How does a small helical protein hold on to a surface where oily and charged side chains lie side by side? The site here, on a DUF3368 domain-containing protein from Spirochaetota, mixes leucine, methionine and phenylalanine with acids, amides and lysine. Covering the nonpolar groups releases water, but any polar group buried along with them needs a new partner.

The target sequence is MKKAVINASPIISLCKIGVENILFELFEKVFITDEVIGEIDSKPGRMSNFIKDSIAIGKLKKYSVAKKSMIDDLYGKMHKGELSVVIAGLELQADYVIIDEIAARNFAESLSLNPIGTIGLLRIAKKKGLIQSVKPFLMELREKGMWLSKQIIEKIIK

The starting binder, a 72-residue minibinder, is NNLDGIPAEKLSDDERDQRVAKRLRRAIRAIEAFLAAGGKSSEKFAKNKDPEEEEELREILEMVKRLLRKLE

Nothing here is measured: every structure and outcome is a computed prediction.

The binder presents two helices. On the first, R16 and V20 lie against target E91, and V20 and R23 against target L90. On the second, I60, M63 and L67 gather around target F107. Each design mutates the current lead, initially this starting binder, and is compared with it. Below, residues belong to the binder unless labelled as the target's.

Design 1 changes R to L at position 19 and E to M at position 56, and is predicted to leave the stability of the complex unchanged. Leucine gives up the hydrogen bond to target Q93 and only grazes it. Methionine still rests on target N106, without glutamate's hydrogen bond. Both bonds seem dispensable here, perhaps because water can satisfy these amides. The current lead stays.

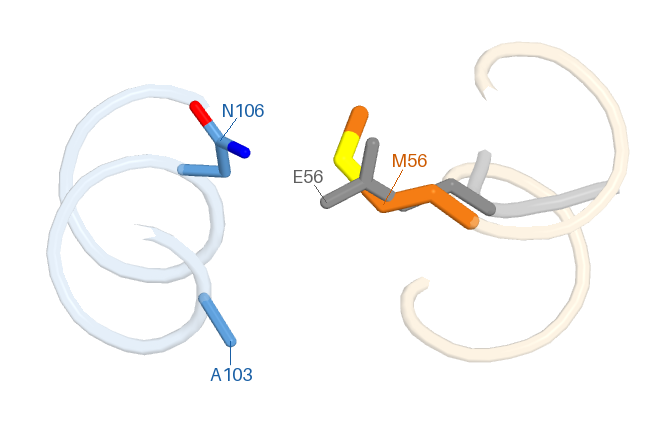
E to M at position 56 near target A103 and N106, with the old side chain gray, the new one orange and target residues blue. Throughout, dashed lines are the polar contacts of just the one model drawn; some don't hold up in repeat predictions, and the text doesn't count them.

Design 2 has R to I at position 19 and K to R at position 70, and its modelled grip neither tightens nor loosens. Isoleucine, like leucine, scarcely reaches target Q93. R70 loses contact with target M70 but keeps the salt bridge to target D73, as either basic side chain can. Neither mutation is kept.

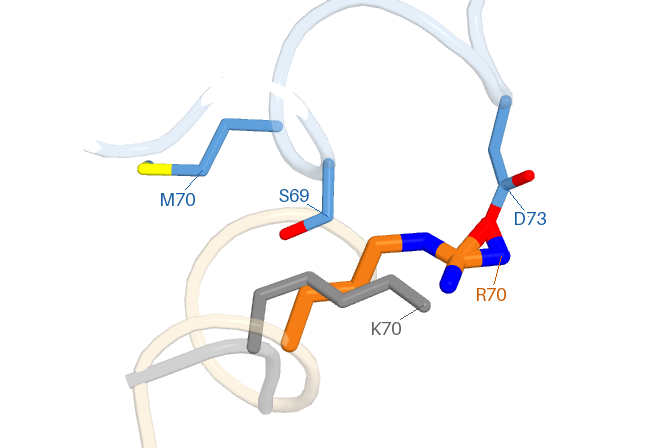
K to R at position 70, with target S69, M70 and D73.

Design 3, with R to I at position 16 and L to R at position 24, is predicted to bind far less tightly. No reliable bound arrangement emerges, so we must reason from the old contacts. R16 lay along target A66 and E91, where isoleucine offers neither its reach nor its charge. L24 sat near target M70, L90 and L111, greasy surroundings for an arginine.

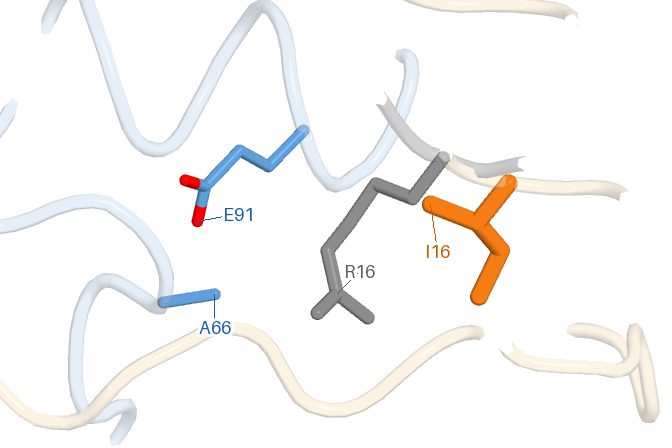
R to I at position 16, overlaid on the earlier pose, with target A66 and E91.

With R to F at position 23 and M to E at position 63, design 4 seems far more loosely bound in the model. Its placement is also uncertain. Phenylalanine cannot reproduce R23's hydrogen bonds to the backbone of target L111 and S112. Glutamate puts a charge where methionine touched target L74 and F107, and stripping water from a carboxylate is costly. Either could be responsible.

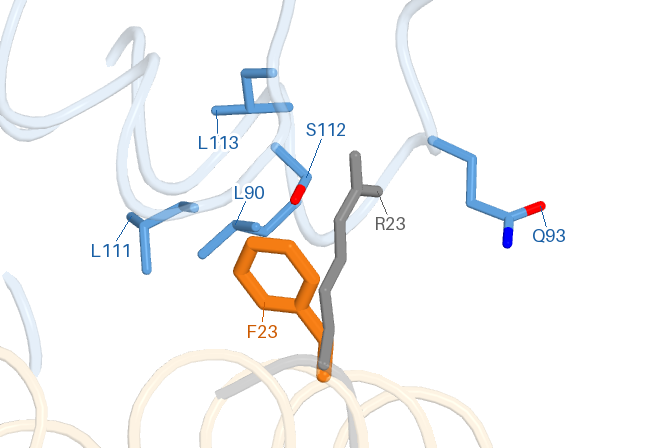
R to F at position 23, overlaid on the earlier pose, with target L90, L111 and S112.

Design 5 changes E to I at position 55 and M to I at position 63, which is predicted to stabilize the complex. Position 55 makes no lasting target contact either way. I63 keeps target F107 and exchanges target L74 and K77 for Y75 and M78, a plausible setting for a branched nonpolar side chain. Farther off, R16 gains hydrogen bonds to target Y63 and the backbone of target S64, while R66 loses its salt bridge to target D73. The credit cannot be divided, and both mutations enter the current lead.

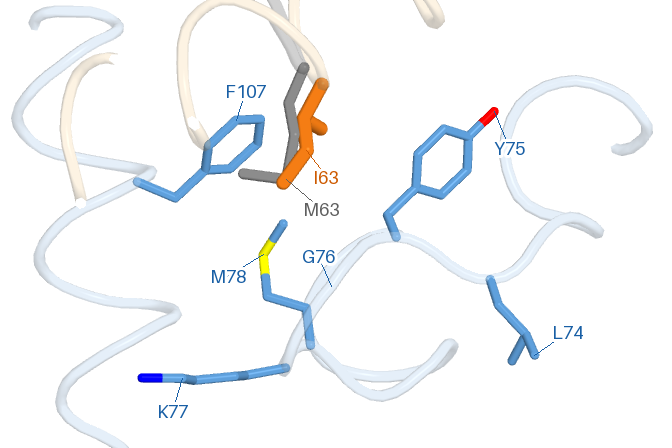
M to I at position 63, with target L74, Y75, K77, M78 and F107.

Design 6 carries R to K at position 26, N to Y at position 48 and R to K at position 69, and its predicted grip tightens. Positions 26 and 69 stay free of steady contacts, and Y48 merely brushes target N106. However, the loop around it now engages: K44 hydrogen-bonds to target S112, F45 rests on target S110, and K47 hydrogen-bonds to target N106. The benefit may therefore be indirect, through the loop's shape. This becomes the current lead.

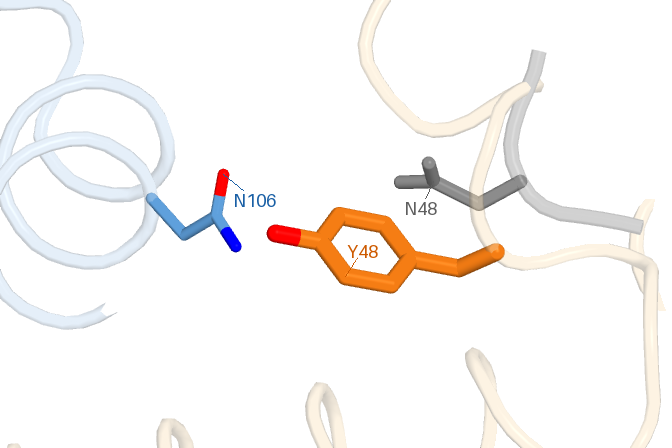
N to Y at position 48, with target N106.

Design 7, with R to K at position 23 and V to S at position 64, is expected to bind about as tightly as the current lead. Lysine still lies on target L90 but loses the hydrogen bond to target L111's backbone. Serine only skims target F107 and L111, which valine covered. These contacts apparently have some slack. The mutations are not adopted.

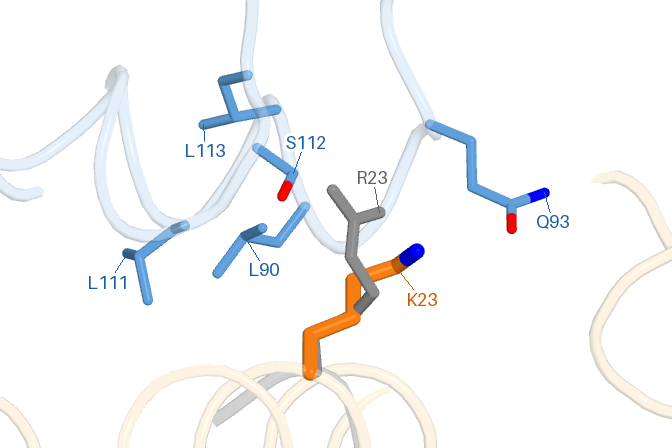
R to K at position 23, with target L90, L111 and S112.

With A to F at position 8, R to V at position 66 and L to Q at position 71, design 8 is modelled as far more loosely bound. F8 reaches beyond target L92 to target F31 and Y63, V66 settles on target L74, and Q71 keeps target M70 but loses target K67. Meanwhile R16 loses its hold on target Y63, S64 and E91. The ring may crowd out the arginine, so added contact need not mean a better fit.

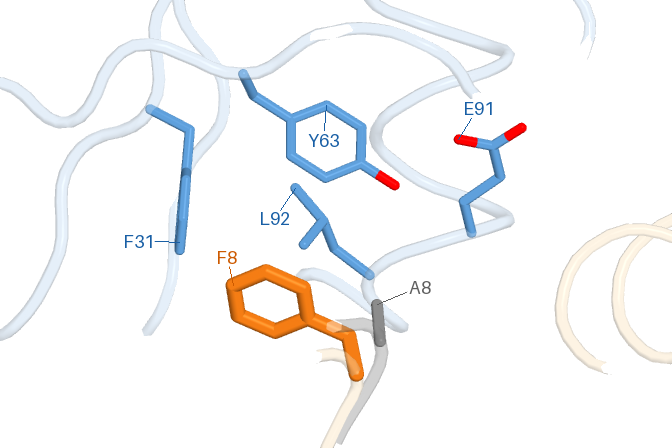
A to F at position 8, with target F31, Y63, E91 and L92.

Design 9 changes A to K at position 8 and R to E at position 19, which is predicted to destabilize the complex. Lysine leaves target L92. Glutamate loses the hydrogen bond that R19 now makes to target E91's backbone, and brings negative charge toward that acid. R16's bond to target Y63 also goes. Since position 19 accepted nonpolar residues earlier, its new charge or the loss of alanine may matter more than the missing arginine.

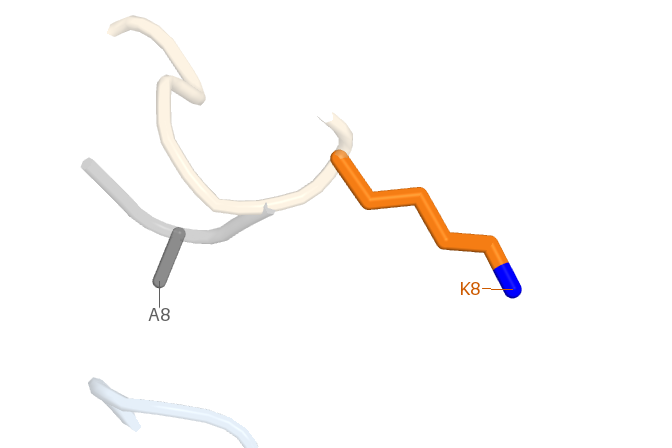
A to K at position 8, with the old binder overlaid on the new pose and no target residue near enough to draw.

Design 10 has R to M at position 16, V to H at position 20 and K to N at position 44, and its computed grip loosens sharply. Methionine touches target E91 but cannot form R16's salt bridge to it or the hydrogen bonds to target Y63 and S64. N44 lets go of target S110 and S112. Histidine adds contact with target M70 and a hydrogen bond to target E91, apparently too little to compensate.

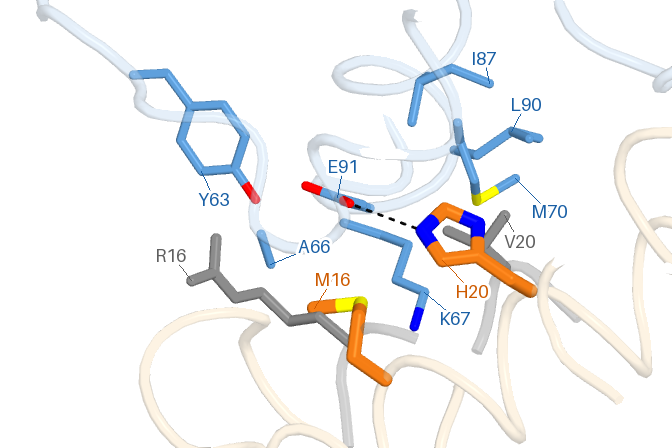
V to H at position 20 and R to M at position 16, with target Y63, M70, L90 and E91.

Design 11, with D to E at position 17, R to I at position 19 and L to E at position 24, is predicted to bind far less tightly. The model cannot place it with confidence. Position 17 retains the charge that paired with target K67, and I19 was tolerated earlier. Suspicion falls on E24, which replaces leucine's nonpolar contact on target L111 with an acid.

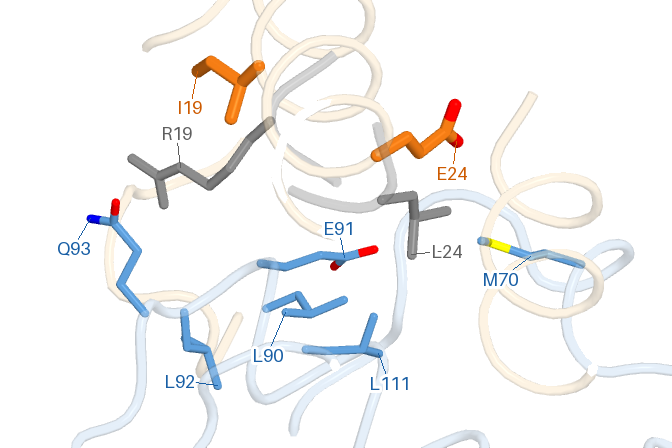
R to I at position 19 and L to E at position 24, overlaid on the earlier pose, with target L90, E91, Q93 and L111.

With D to S at position 17, R to Q at position 23 and I to M at position 63, design 12 seems just as tightly bound in the prediction. Serine drops the salt bridge to target K67, but also removes a charge near target E91, so the effects may cancel. Q23 still covers target L90. M63 keeps target F107 and trades target M78 for Y75, which cautions against crediting isoleucine alone for design 5. The current lead stands.

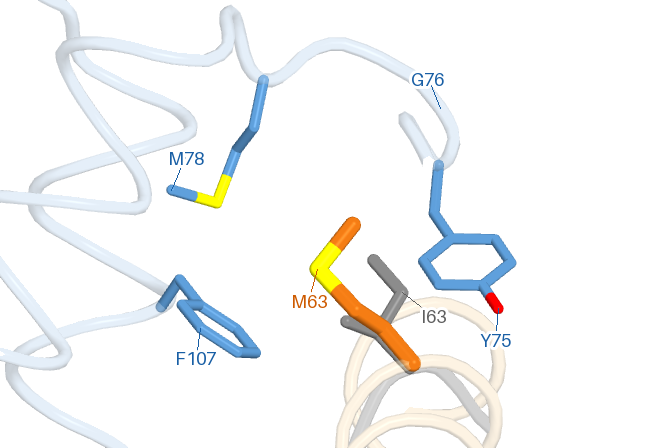
I to M at position 63, with target Y75, M78 and F107.

Design 13 changes R to Q at position 16, R to T at position 19 and R to Q at position 66, and is predicted to destabilize the complex greatly. Q16 retains only a hydrogen bond to target E91's backbone, T19 touches just target Q93, and Q66 gains a hydrogen bond to target Y75. Glutamine is polar, but it is shorter than arginine and neutral, which probably prevents it from bridging target Y63 and E91.

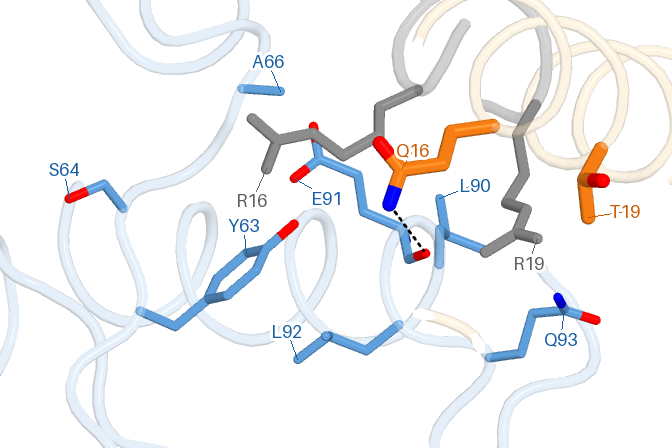
R to Q at position 16 and R to T at position 19, with target Y63, S64, E91 and Q93.

Design 14 carries D to Q at position 4, V to I at position 20 and R to V at position 66, and its modelled grip loosens markedly. Q4 preserves the backbone hydrogen bond to target Q93, I20 still meets target L90 and E91, and V66 touches target L74. These contacts do not explain the result. R16 does lose its bonds to target Y63 and S64, so the larger isoleucine may shift the helix.

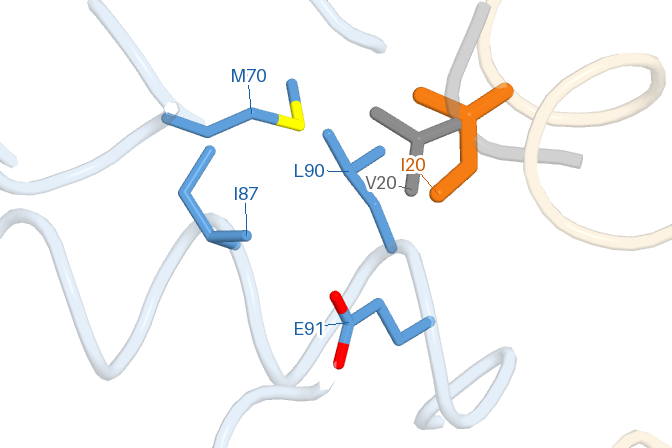
V to I at position 20, with target M70, I87, L90 and E91.

Design 15, with R to E at position 16 and K to F at position 70, is expected to bind far less tightly. E16 faces target E91 with the same charge, turning attraction into repulsion. F70 spreads over target S69, M70 and D73 but cannot pair with the aspartate. Both ends of the interface thus give up a salt bridge.

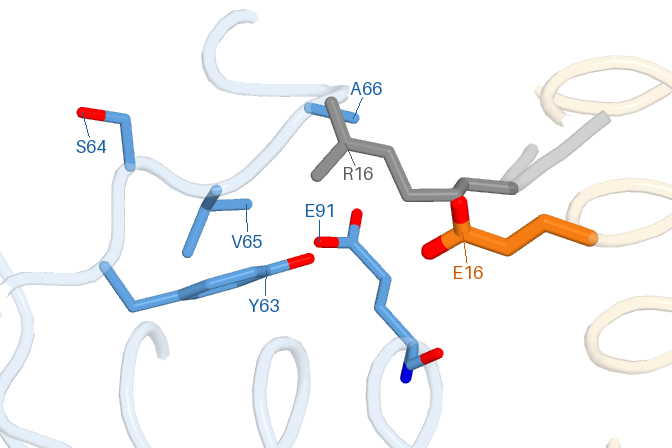
R to E at position 16, with target Y63, S64, A66 and E91.

With L to Y at position 24, Y to W at position 48 and L to R at position 67, design 16 is predicted to be far more loosely bound. No dependable complex is found. Y48 hardly touched the target, whereas L24 met target L111 and L67 nestled among target M70, L83 and F107. Tyrosine's bulk and arginine's charge are the likelier problems.

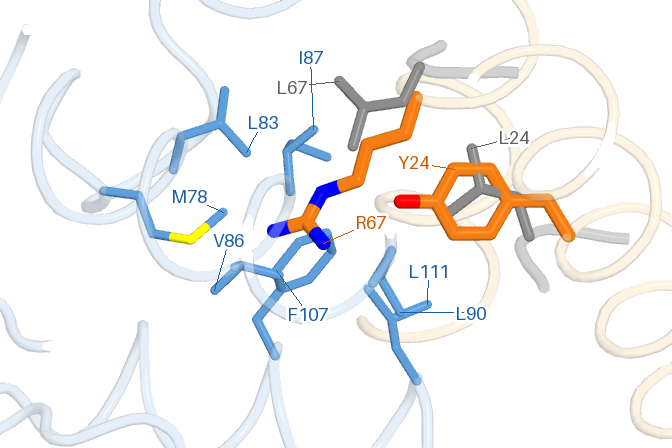
L to R at position 67 and L to Y at position 24, overlaid on the earlier pose, with target L83, L90, F107 and L111.

Design 17 changes V to T at position 20 and L to E at position 67, which strongly destabilizes the modelled complex. Again the binder has no trustworthy position. Threonine matches valine's shape but brings a hydroxyl toward target L90, while glutamate would enter the nonpolar patch at target F107. That patch seems to suit neither sign of charge.

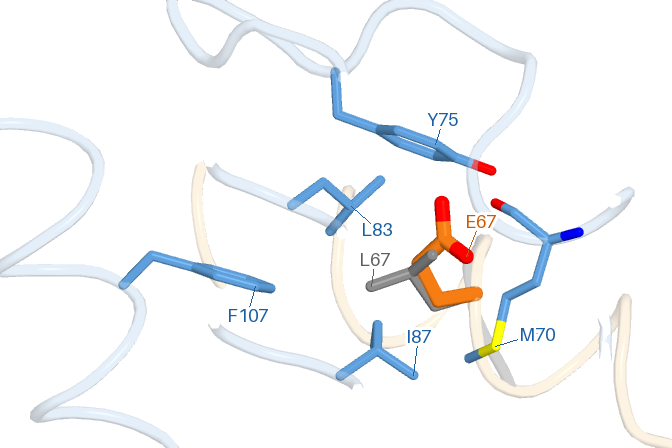
L to E at position 67, overlaid on the earlier pose, with target M70, L83, I87 and F107.

Design 18 has A to M at position 8, I to N at position 60 and R to M at position 66, and its predicted grip loosens greatly. Neither methionine holds a steady target contact, so target L92 loses its partner. N60 leaves target N106 and presents a polar amide to target F107, probably a poor substitute for isoleucine. R16's bond to target Y63 disappears too.

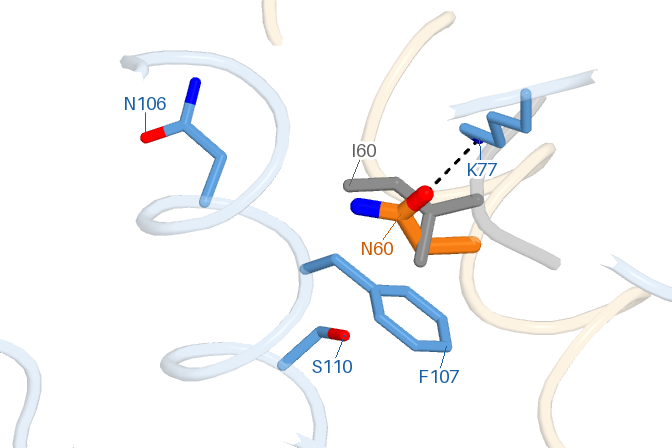
I to N at position 60, with target N106, F107 and S110.

Design 19, with A to S at position 8 and R to K at position 23, is predicted to bind less tightly. Serine loses target L92, lysine is now only just in reach of target L90, and the bonds from D4 to target Q93 and R16 to target Y63 vanish. Because K23 was tolerated in design 7, serine is the likelier cause: even a small polar group may unseat this loop.

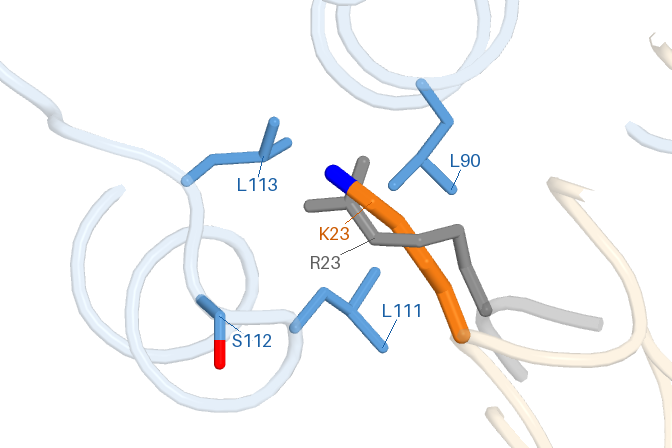
R to K at position 23, with target L90, L111 and S112.

The best overall is design 6, predicted to bind far more tightly than the starting binder. It carries R to K at positions 26 and 69, N to Y at position 48, E to I at position 55 and M to I at position 63.

Its sequence is NNLDGIPAEKLSDDERDQRVAKRLRKAIRAIEAFLAAGGKSSEKFAKYKDPEEEIELREILEIVKRLLKKLE

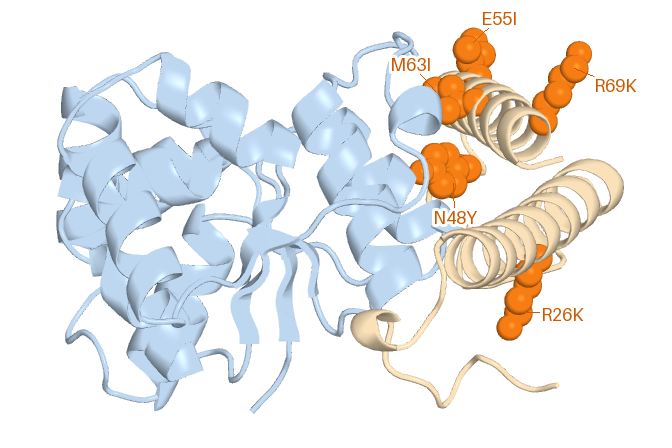
The final complex, with the target pale blue, the binder pale orange and side chains that differ from the start as orange spheres.

Because mutations came in groups, what this target wants is inferred from recurring patterns. The predictions favor arginine at position 16, linking target Y63, S64 and E91, with small nonpolar neighbors: alanine at 8 against target L92 and valine at 20 against target L90. They favor leucine at 24 and 67, isoleucine at 60, and isoleucine or methionine at 63, covering the patch around target M70, F107 and L111. At the rim, they support a basic residue at 70 for target D73 and a loop that brings K44, F45 and K47 to the target. Positions 17, 19, 23, 56 and 64 allow some latitude. They disfavor replacing R16, changing size or polarity at 8 and 20, adding bulk at 24, and putting charge into the nonpolar center at 24, 63 or 67.